A proline sits in a loop between a short helix and a strand, in the middle of the site we are studying. It belongs to our target, a long-chain fatty acid–CoA ligase from Halobacteriales, and our binder is a nanobody of 117 residues. Every structure and binding effect here is computed, and none is measured.

The target: MMNVGGENVYPAEVESLLSAHPSVRDVCVISLPHSIKGAAPVALVIADETSEEEIKQFALNNGPAYAHPRRVLFVPTLPLSGTGKIDRLAAKDIALQHFPDPL

The starting nanobody: EVQLVESGGGLVQPGGSLRLSCAASGGTSSRNVMGWFRQAPGKEREFVAAIVLDAGFAAYADSVKGRFTISADNSKNTAYLQMNSLKPEDTAVYYCAKRDINRPSDWGQGTLVTVSS

The predicted pose of the binder on its target:
């Protein structure tokens, strides 16, 4: 759970919404620092031909605005832990390398 | 292998309603997505609606939002598309699709919907 400008956001719910997008094959949502909201959702996405703006608009059209991913990072694979589950800490590290400053 | 059987298509007047059904057999992974796409003659197939079965989240194309409702009965492995306020522009072959996470979609054979006076 993350708090975005006073609203509770659950990464798994955002992941479920984004999974409904026809071009999204897999997704992991993590929180990054945001200069105004405190935190914001960021999505790492394995997808066919699509864009960050299409995915952000899909989320805005189909869910609450405060929960939409502020950034989308397209990746060829998602990091896995030793158990084969998505490694959210590694995913957050990848996102921080791309977006090192608060959003 | 997933097999998908669509039903419920037909001829309806503008302003009318239809309910499509898609029964799926096979498929066992979590976070399954079932959805509807449509293809009008001479046009590319376009997204209509999708539902994430285990979470119940639904998504819609802008052109159908507010008029169409997707739902699912997980006990029957079936998705439904309730189509209200139908317009001639909704005329198309409607295809059901099912996708497991990180796998290509499986497709049904389609059901024709015609909206005409």
């Amino acid at each position: 759970m993350m708090n975005v400008g006073g609203e509770n956001v659950y990464p798994a719910e955002v992941e479920s919404l984004l999974s409904a997008h026809p071009s999204v094959r897999d997704v992991c949502v993590i929180s990054l620092p945001h200069s105004i909201k405190g935190a914001a959702p960021v999505a790492l996405v394995i997808a066919d031909e699509t864009s960050e703006e299409e995915i952000k608009q899909f989320a805005l059209n189909n869910g609450p605005a405060y929960a939409h991913p502020r950034r989308v990072l397209f990746v060829p694979t998602l990091p896995l832990s030793g158990t084969g589950k998505i490694d959210r800490l590694a995913a957050k590290d990848i996102a921080l390398q791309h977006f090192p400053d608060p959003l | 292998e997933v097999q998908l059987v669509e039903s419920g298509g037909g001829l309806v007047q503008p302003g009318g309603s239809l309910r499509l059904s898609c029964a799926a057999s096979g498929g066992t992974s979590s976070r399954n997505v079932m959805g509807w796409f449509r293809q009008a003659p001479g046009k590319e197939r376009e997204f209509v609606a999708a539902i994430v079965l285990d979470a119940g989240f639904a998504a819609y194309a802008d052109s159908v939002k507010g008029r169409f409702t997707i739902s699912a009965d997980n006990s029957k492995n079936t998705a439904y598309l309730q189509m209200n306020s139908l317009k001639p522009e909704d005329t198309a072959v409607y295809y059901c699709a099912k996708r497991d996470i990180n796998r290509p979609s499986d497709w049904g054979q389609g059901t024709l919907v015609t909206v005409s006076s």

Numbering runs sequentially along each chain, with no antibody scheme. The proline is target Pro22, and the binder's framework residues Phe37 and Phe47 lie against it, while its variable loops, CDR1, CDR2 and CDR3, reach the helix and strand. Each candidate is made from the current lead and compared with it, beginning with the starting nanobody.

## Candidate 1: positions 52, 99 and 103

Q: We put lysine in place of Val52, isoleucine in place of Arg99 and serine in place of Arg103. On the target, the valine rests against Ser16 and Ala20, the first arginine hydrogen-bonds to the backbone of Ser19, His21 and Val24, and the second grazes Arg25. Does this do anything to binding at all?

A: Yes, it is predicted to weaken it. No reliable complex emerges, and we cannot divide the blame among the replacements.

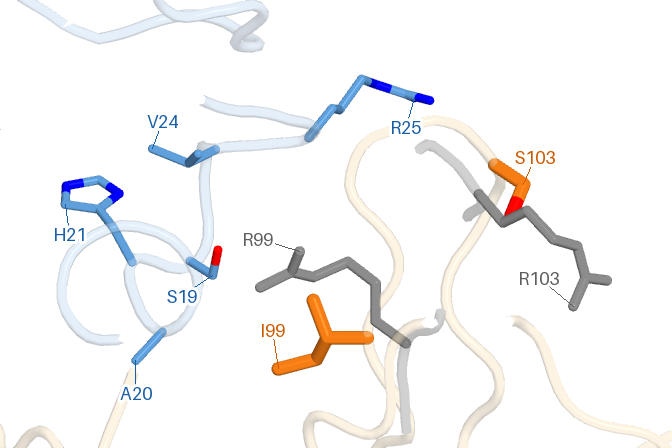
Isoleucine in place of Arg99 and serine in place of Arg103 are overlaid on the lead's pose near target Ser19, His21 and Arg25, with old side chains gray, new ones orange and target residues blue. Here and below, any dashes link polar atoms that lie close in one sampled model; the description keeps to bonds found in a majority of the models.

## Candidate 2: position 99

Q: If we change only the arginine that bonds to the target backbone, with asparagine in place of Arg99, do we lose affinity?

A: Yes, predicted affinity falls. The binder's placement is uncertain. Asparagine can donate hydrogen bonds too, but is probably too short to reach the same backbone oxygens.

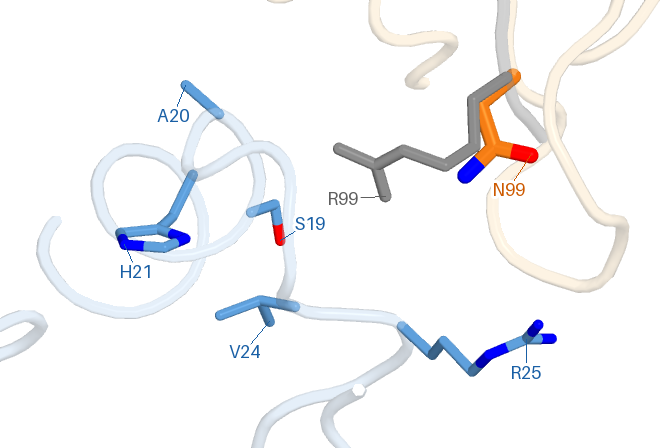
Asparagine in place of Arg99 is overlaid on the lead's pose beside target Ser19, His21 and Val24.

## Candidate 3: positions 31, 57 and 58

Q: Take isoleucine in place of Arg31, isoleucine in place of Phe57 and tryptophan in place of Ala58. The arginine forms a salt bridge with target Glu15, the phenylalanine leans on target Ser16, and the alanine has no lasting contact. True or false: this strengthens binding?

A: False; modelled binding gets weaker. Losing the salt bridge may matter, but without a trustworthy structure or separate tests we cannot tell.

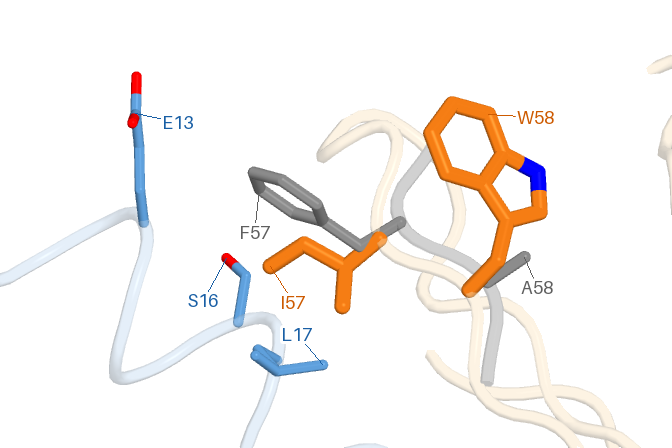
Isoleucine in place of Phe57 and tryptophan in place of Ala58 are overlaid on the lead's pose near target Glu13, Ser16 and Leu17.

## Candidate 4: position 101

Q: In CDR3, Ile101 lies against target Asp26. Could you say whether leucine in place of Ile101 is a favourable change?

A: No, it is predicted to be unfavourable, and the new contacts are unclear. These side chains are isomers, so the position of the branch may matter to the fit.

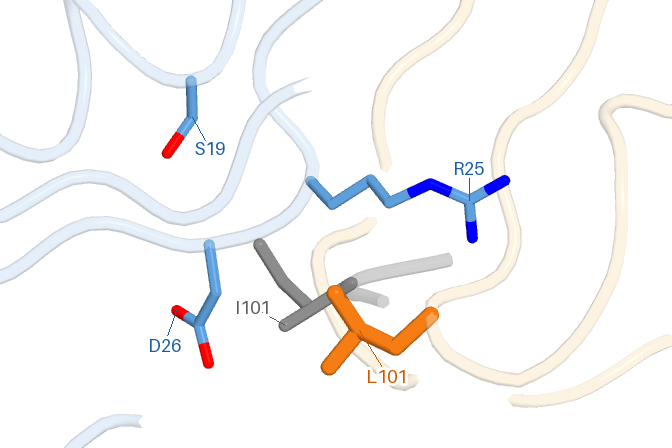
Leucine in place of Ile101 is overlaid on the lead's pose by target Ser19, Arg25 and Asp26.

## Candidate 5: position 103

Q: Arg103 of CDR3 only brushes target Arg25. Does valine in place of Arg103 do anything to binding?

A: Yes, it weakens computed binding and leaves the complex poorly defined. So faint an original contact does not explain the loss.

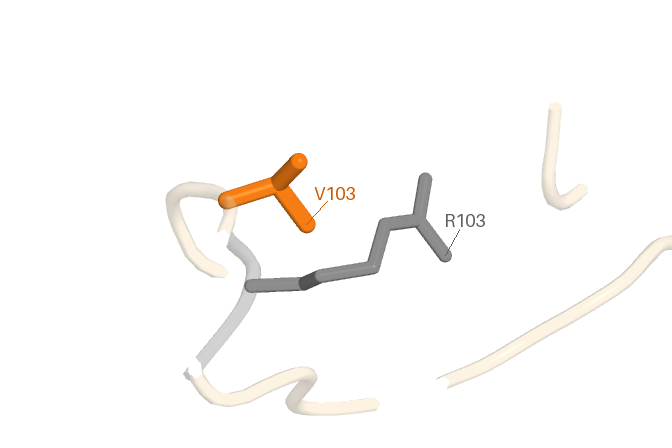
Valine in place of Arg103 is shown with no target residue near enough to draw.

## Candidate 6: position 59

Q: Ala59 of CDR2 nestles against target Phe58 and Asn62. With asparagine in place of Ala59, do we lose affinity?

A: Yes, affinity is expected to fall. The model finds no dependable arrangement, perhaps because a larger, polar group fits badly against the target's aromatic ring.

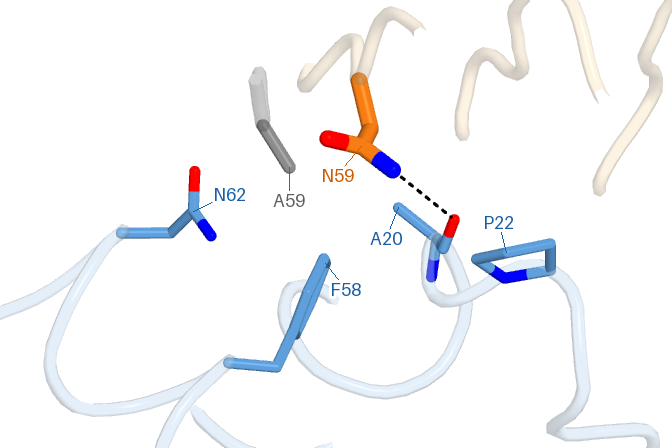
Asparagine in place of Ala59 is shown with target Ala20, Pro22, Phe58 and Asn62.

## Candidate 7: position 105

Q: Our lead is still the starting nanobody, whose CDR3 residue Ser105 makes no persistent target contact. True or false: tryptophan in place of Ser105 strengthens binding?

A: True, predicted binding improves greatly, and this becomes the current lead. Trp105 lies against target Pro22 and hydrogen-bonds to its backbone. Tryptophan plausibly suits this spot because it offers both a flat face for the proline ring and an NH donor. Elsewhere, binder Arg31 and Arg99 gain bonds to the backbone of target Val27 and Pro22 respectively, and binder Val52 meets target Ser19.

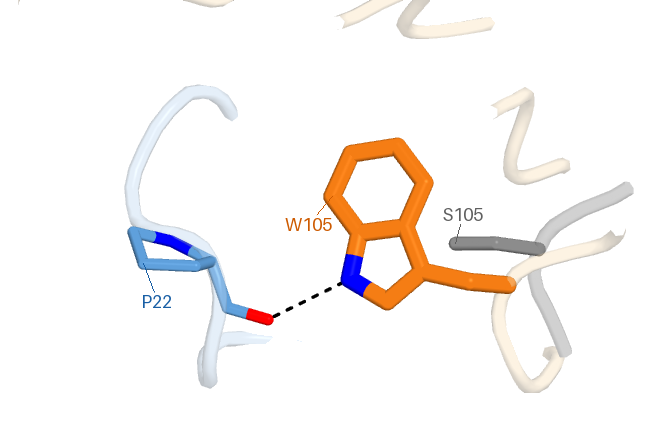
Tryptophan in place of Ser105 is shown beside target Pro22.

## Candidate 8: position 105

Q: Is isoleucine in place of Trp105, the residue now bonded to target Pro22, a favourable change?

A: No, it is computed to be strongly unfavourable, with no convincing docked structure. Isoleucine is hydrophobic but has neither the ring nor the donor, which likely accounts for the loss.

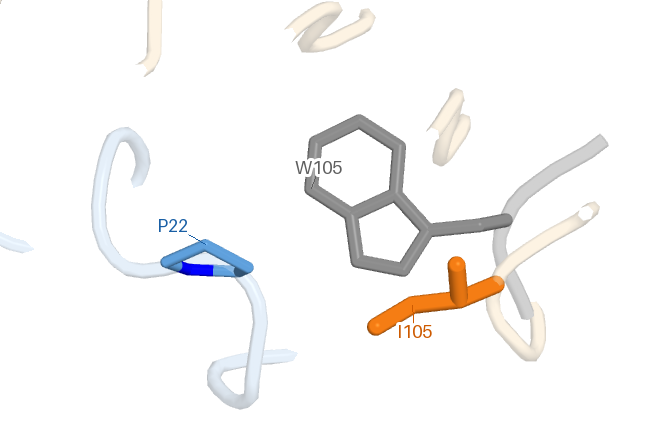
Isoleucine in place of Trp105 is shown beside target Pro22.

## Candidate 9: position 52

Q: In the current lead, Val52 of CDR2 sits against target Ser19 and Ala20. Does threonine in place of Val52 do anything at all?

A: Yes, it weakens predicted binding. Threonine only skims target Ser16, Ser19 and Ala20. It resembles valine in shape, so trading a methyl for a hydroxyl probably spoils a nonpolar contact with the helix.

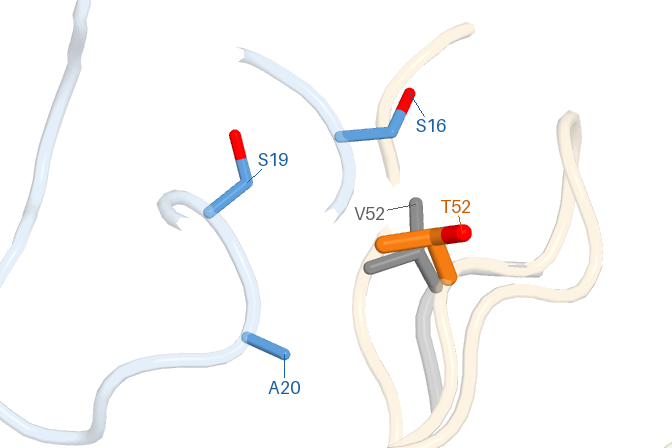
Threonine in place of Val52 is shown with target Ser16, Ser19 and Ala20.

## Candidate 10: position 105

Q: If we put leucine in place of Trp105, which covers target Pro22 and bonds to its backbone, do we lose affinity?

A: Yes, modelled affinity falls sharply, and the binder cannot be placed with assurance. Leucine fares like isoleucine, suggesting that hydrophobicity alone is not enough here.

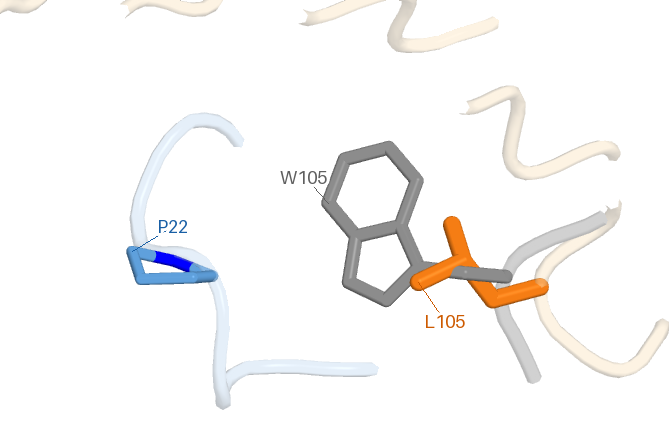
Leucine in place of Trp105 is overlaid on the lead's pose beside target Pro22.

## Candidate 11: position 102

Q: Asn102 of CDR3 shares a main-chain hydrogen bond with target Arg25. True or false: tryptophan in place of Asn102 strengthens binding?

A: False; computed binding gets weaker. The tryptophan reaches target Ile46, but the main-chain bond disappears, as does the bond from binder Arg31 to target Val27. Its bulk may pull the loop away from the strand.

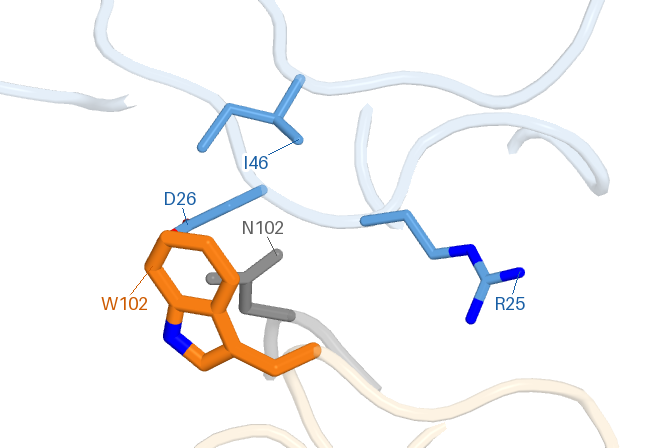
Tryptophan in place of Asn102 is shown with target Arg25, Asp26 and Ile46.

## Candidate 12: position 99

Q: Binder Arg99 now bonds to the backbone of target Ser19, His21, Pro22 and Val24. Would you call isoleucine in place of Arg99 favourable?

A: No, the prediction is very unfavourable, and it gives no settled complex. A hydrocarbon side chain cannot make those hydrogen bonds, which is the likely cause.

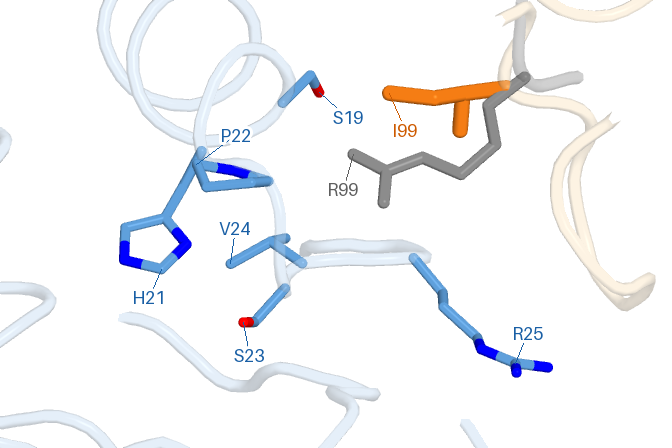
Isoleucine in place of Arg99 is overlaid on the lead's pose among target Ser19, His21, Pro22 and Val24.

## Candidate 13: position 33

Q: Val33 of CDR1 touches target Ser19. Does leucine in place of Val33 make any difference?

A: Yes, it greatly weakens predicted binding. Leucine meets target Ala20 instead, while binder Val52 loses target Ser19 and Ala20, and binder Phe57 also loses that alanine. The longer side chain seems to crowd its neighbours off the helix.

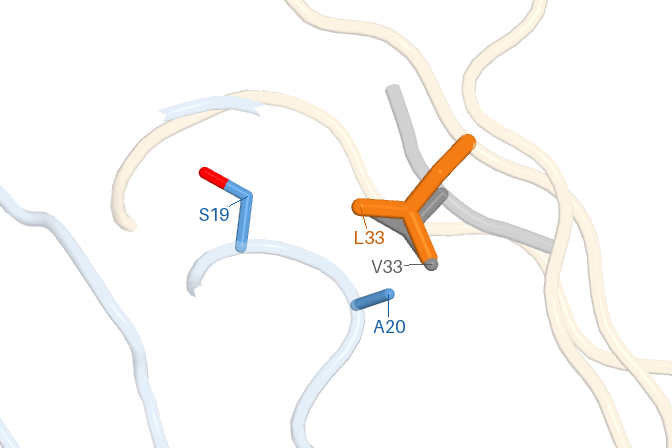
Leucine in place of Val33 is shown with target Ser19 and Ala20.

## Candidate 14: position 99

Q: With tyrosine in place of Arg99, our donor to the backbone around the target's proline loop, do we lose affinity?

A: Yes, expected affinity drops steeply, and no credible binding geometry appears. A rigid ring bearing a hydroxyl presumably cannot match arginine's flexible reach and spread of donors.

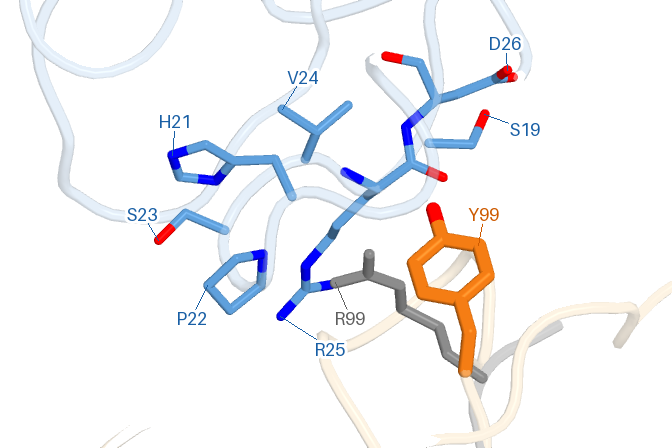
Tyrosine in place of Arg99 is overlaid on the lead's pose among target Ser19, His21, Pro22 and Val24.

## Candidate 15: positions 58, 99 and 103

Q: Consider proline in place of Ala58, glutamate in place of Arg99 and glutamate in place of Arg103. The alanine has no regular partner, the first arginine holds the target backbone, and the second just reaches target Arg25. True or false: this strengthens binding?

A: False; modelled binding gets much weaker, with the contacts unresolved. Glutamate cannot donate to backbone oxygens, which fits the other results at position 99, though either accompanying replacement could contribute.

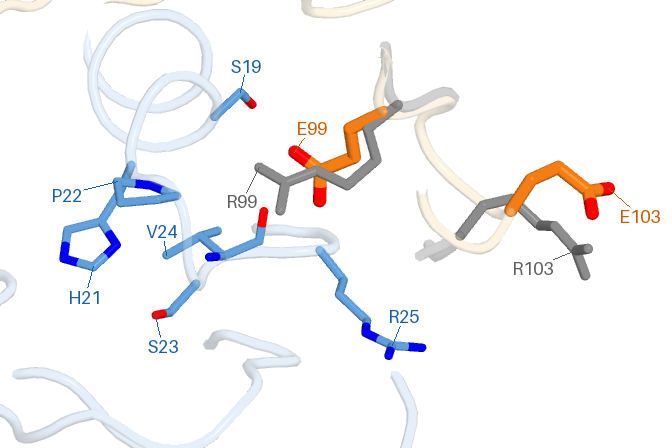
Glutamates in place of Arg99 and Arg103 are overlaid on the lead's pose near target Ser19, Pro22, Val24 and Arg25.

## Candidate 16: position 55

Q: Ala55 of CDR2 makes only glancing contact with target Ser16. Could you say whether threonine in place of Ala55 is favourable?

A: Yes, it is predicted to be favourable, and it joins Trp105 in the current lead. Threonine rests against target Ser16 and hydrogen-bonds to it. Pairing these small polar residues apparently outweighs a lost contact between binder Val33 and target Ser19.

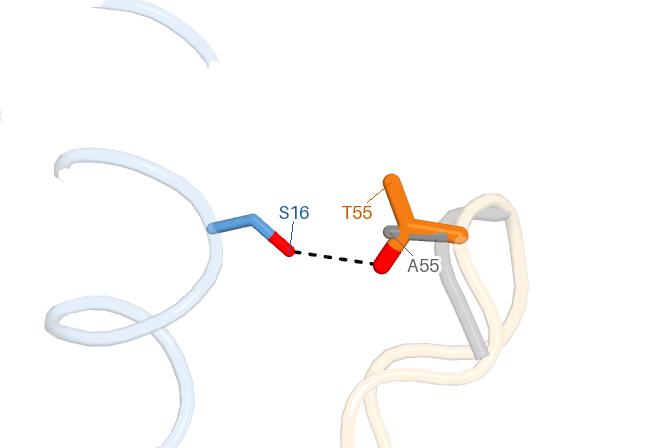
Threonine in place of Ala55 is shown beside target Ser16.

## Candidate 17: positions 53, 102 and 103

Q: We put methionine in place of Leu53, glycine in place of Asn102 and aspartate in place of Arg103. The CDR2 leucine has no stable target contact, the asparagine's main chain bonds to target Arg25, and the arginine grazes that same residue. Does this do anything to binding?

A: Yes, it strengthens computed binding, and all three replacements are kept. Their contacts stay as they were, and binder Arg31 loses a salt bridge with target Asp26, so contacts do not explain the gain. Aspartate may suit the positive charge of target Arg25, or glycine may ease the loop's turn, but no replacement here is tested alone.

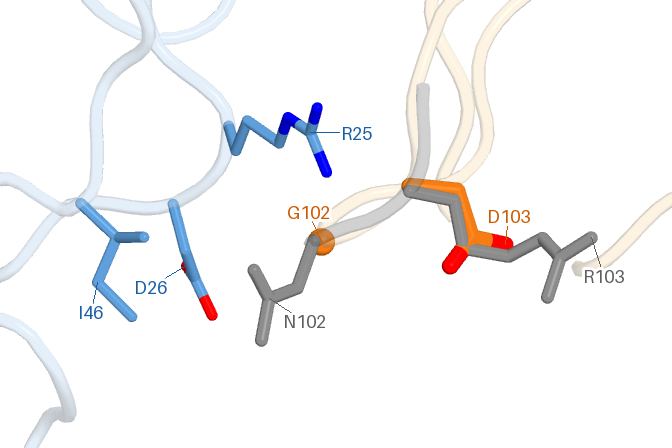
Glycine in place of Asn102 and aspartate in place of Arg103 are shown with target Arg25, Asp26 and Ile46.

## The resulting design

Candidate 17 is the best overall, with a confidently modelled interface and far better predicted binding than the start. It carries Met53, Thr55, Gly102, Asp103 and Trp105.

Its sequence: EVQLVESGGGLVQPGGSLRLSCAASGGTSSRNVMGWFRQAPGKEREFVAAIVMDTGFAAYADSVKGRFTISADNSKNTAYLQMNSLKPEDTAVYYCAKRDIGDPWDWGQGTLVTVSS

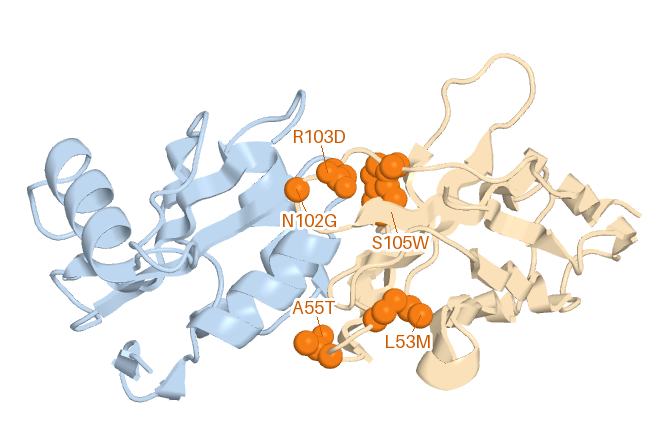
The whole final complex is shown with the target pale blue, the binder pale orange and the side chains that differ from the start as orange spheres.

## What this target wants

The predictions favour aromatic side chains around target Pro22, with binder Trp105 joining Phe37 and Phe47, and a long hydrogen-bond donor, binder Arg99, for the nearby backbone. Along the helix bearing target Ser16, they favour compact valines at binder positions 33 and 52 and a hydrogen-bonding threonine at 55. Against target Phe58 and Asn62, they prefer the binder's small Ala59. Binder Tyr60, Asp62 and Lys65 add hydrogen bonds to that second helix, though no candidate tests the framework. At the target strand, the favoured arrangement keeps binder Ile101 and a main-chain bond from position 102.

The same predictions argue against aliphatic substitutes for binder Trp105, giving up Arg99, extra bulk at 33, 59 or 102, and a polar group at 52. Even swaps that look conservative, such as leucine for valine or isoleucine, can cost predicted affinity on this surface.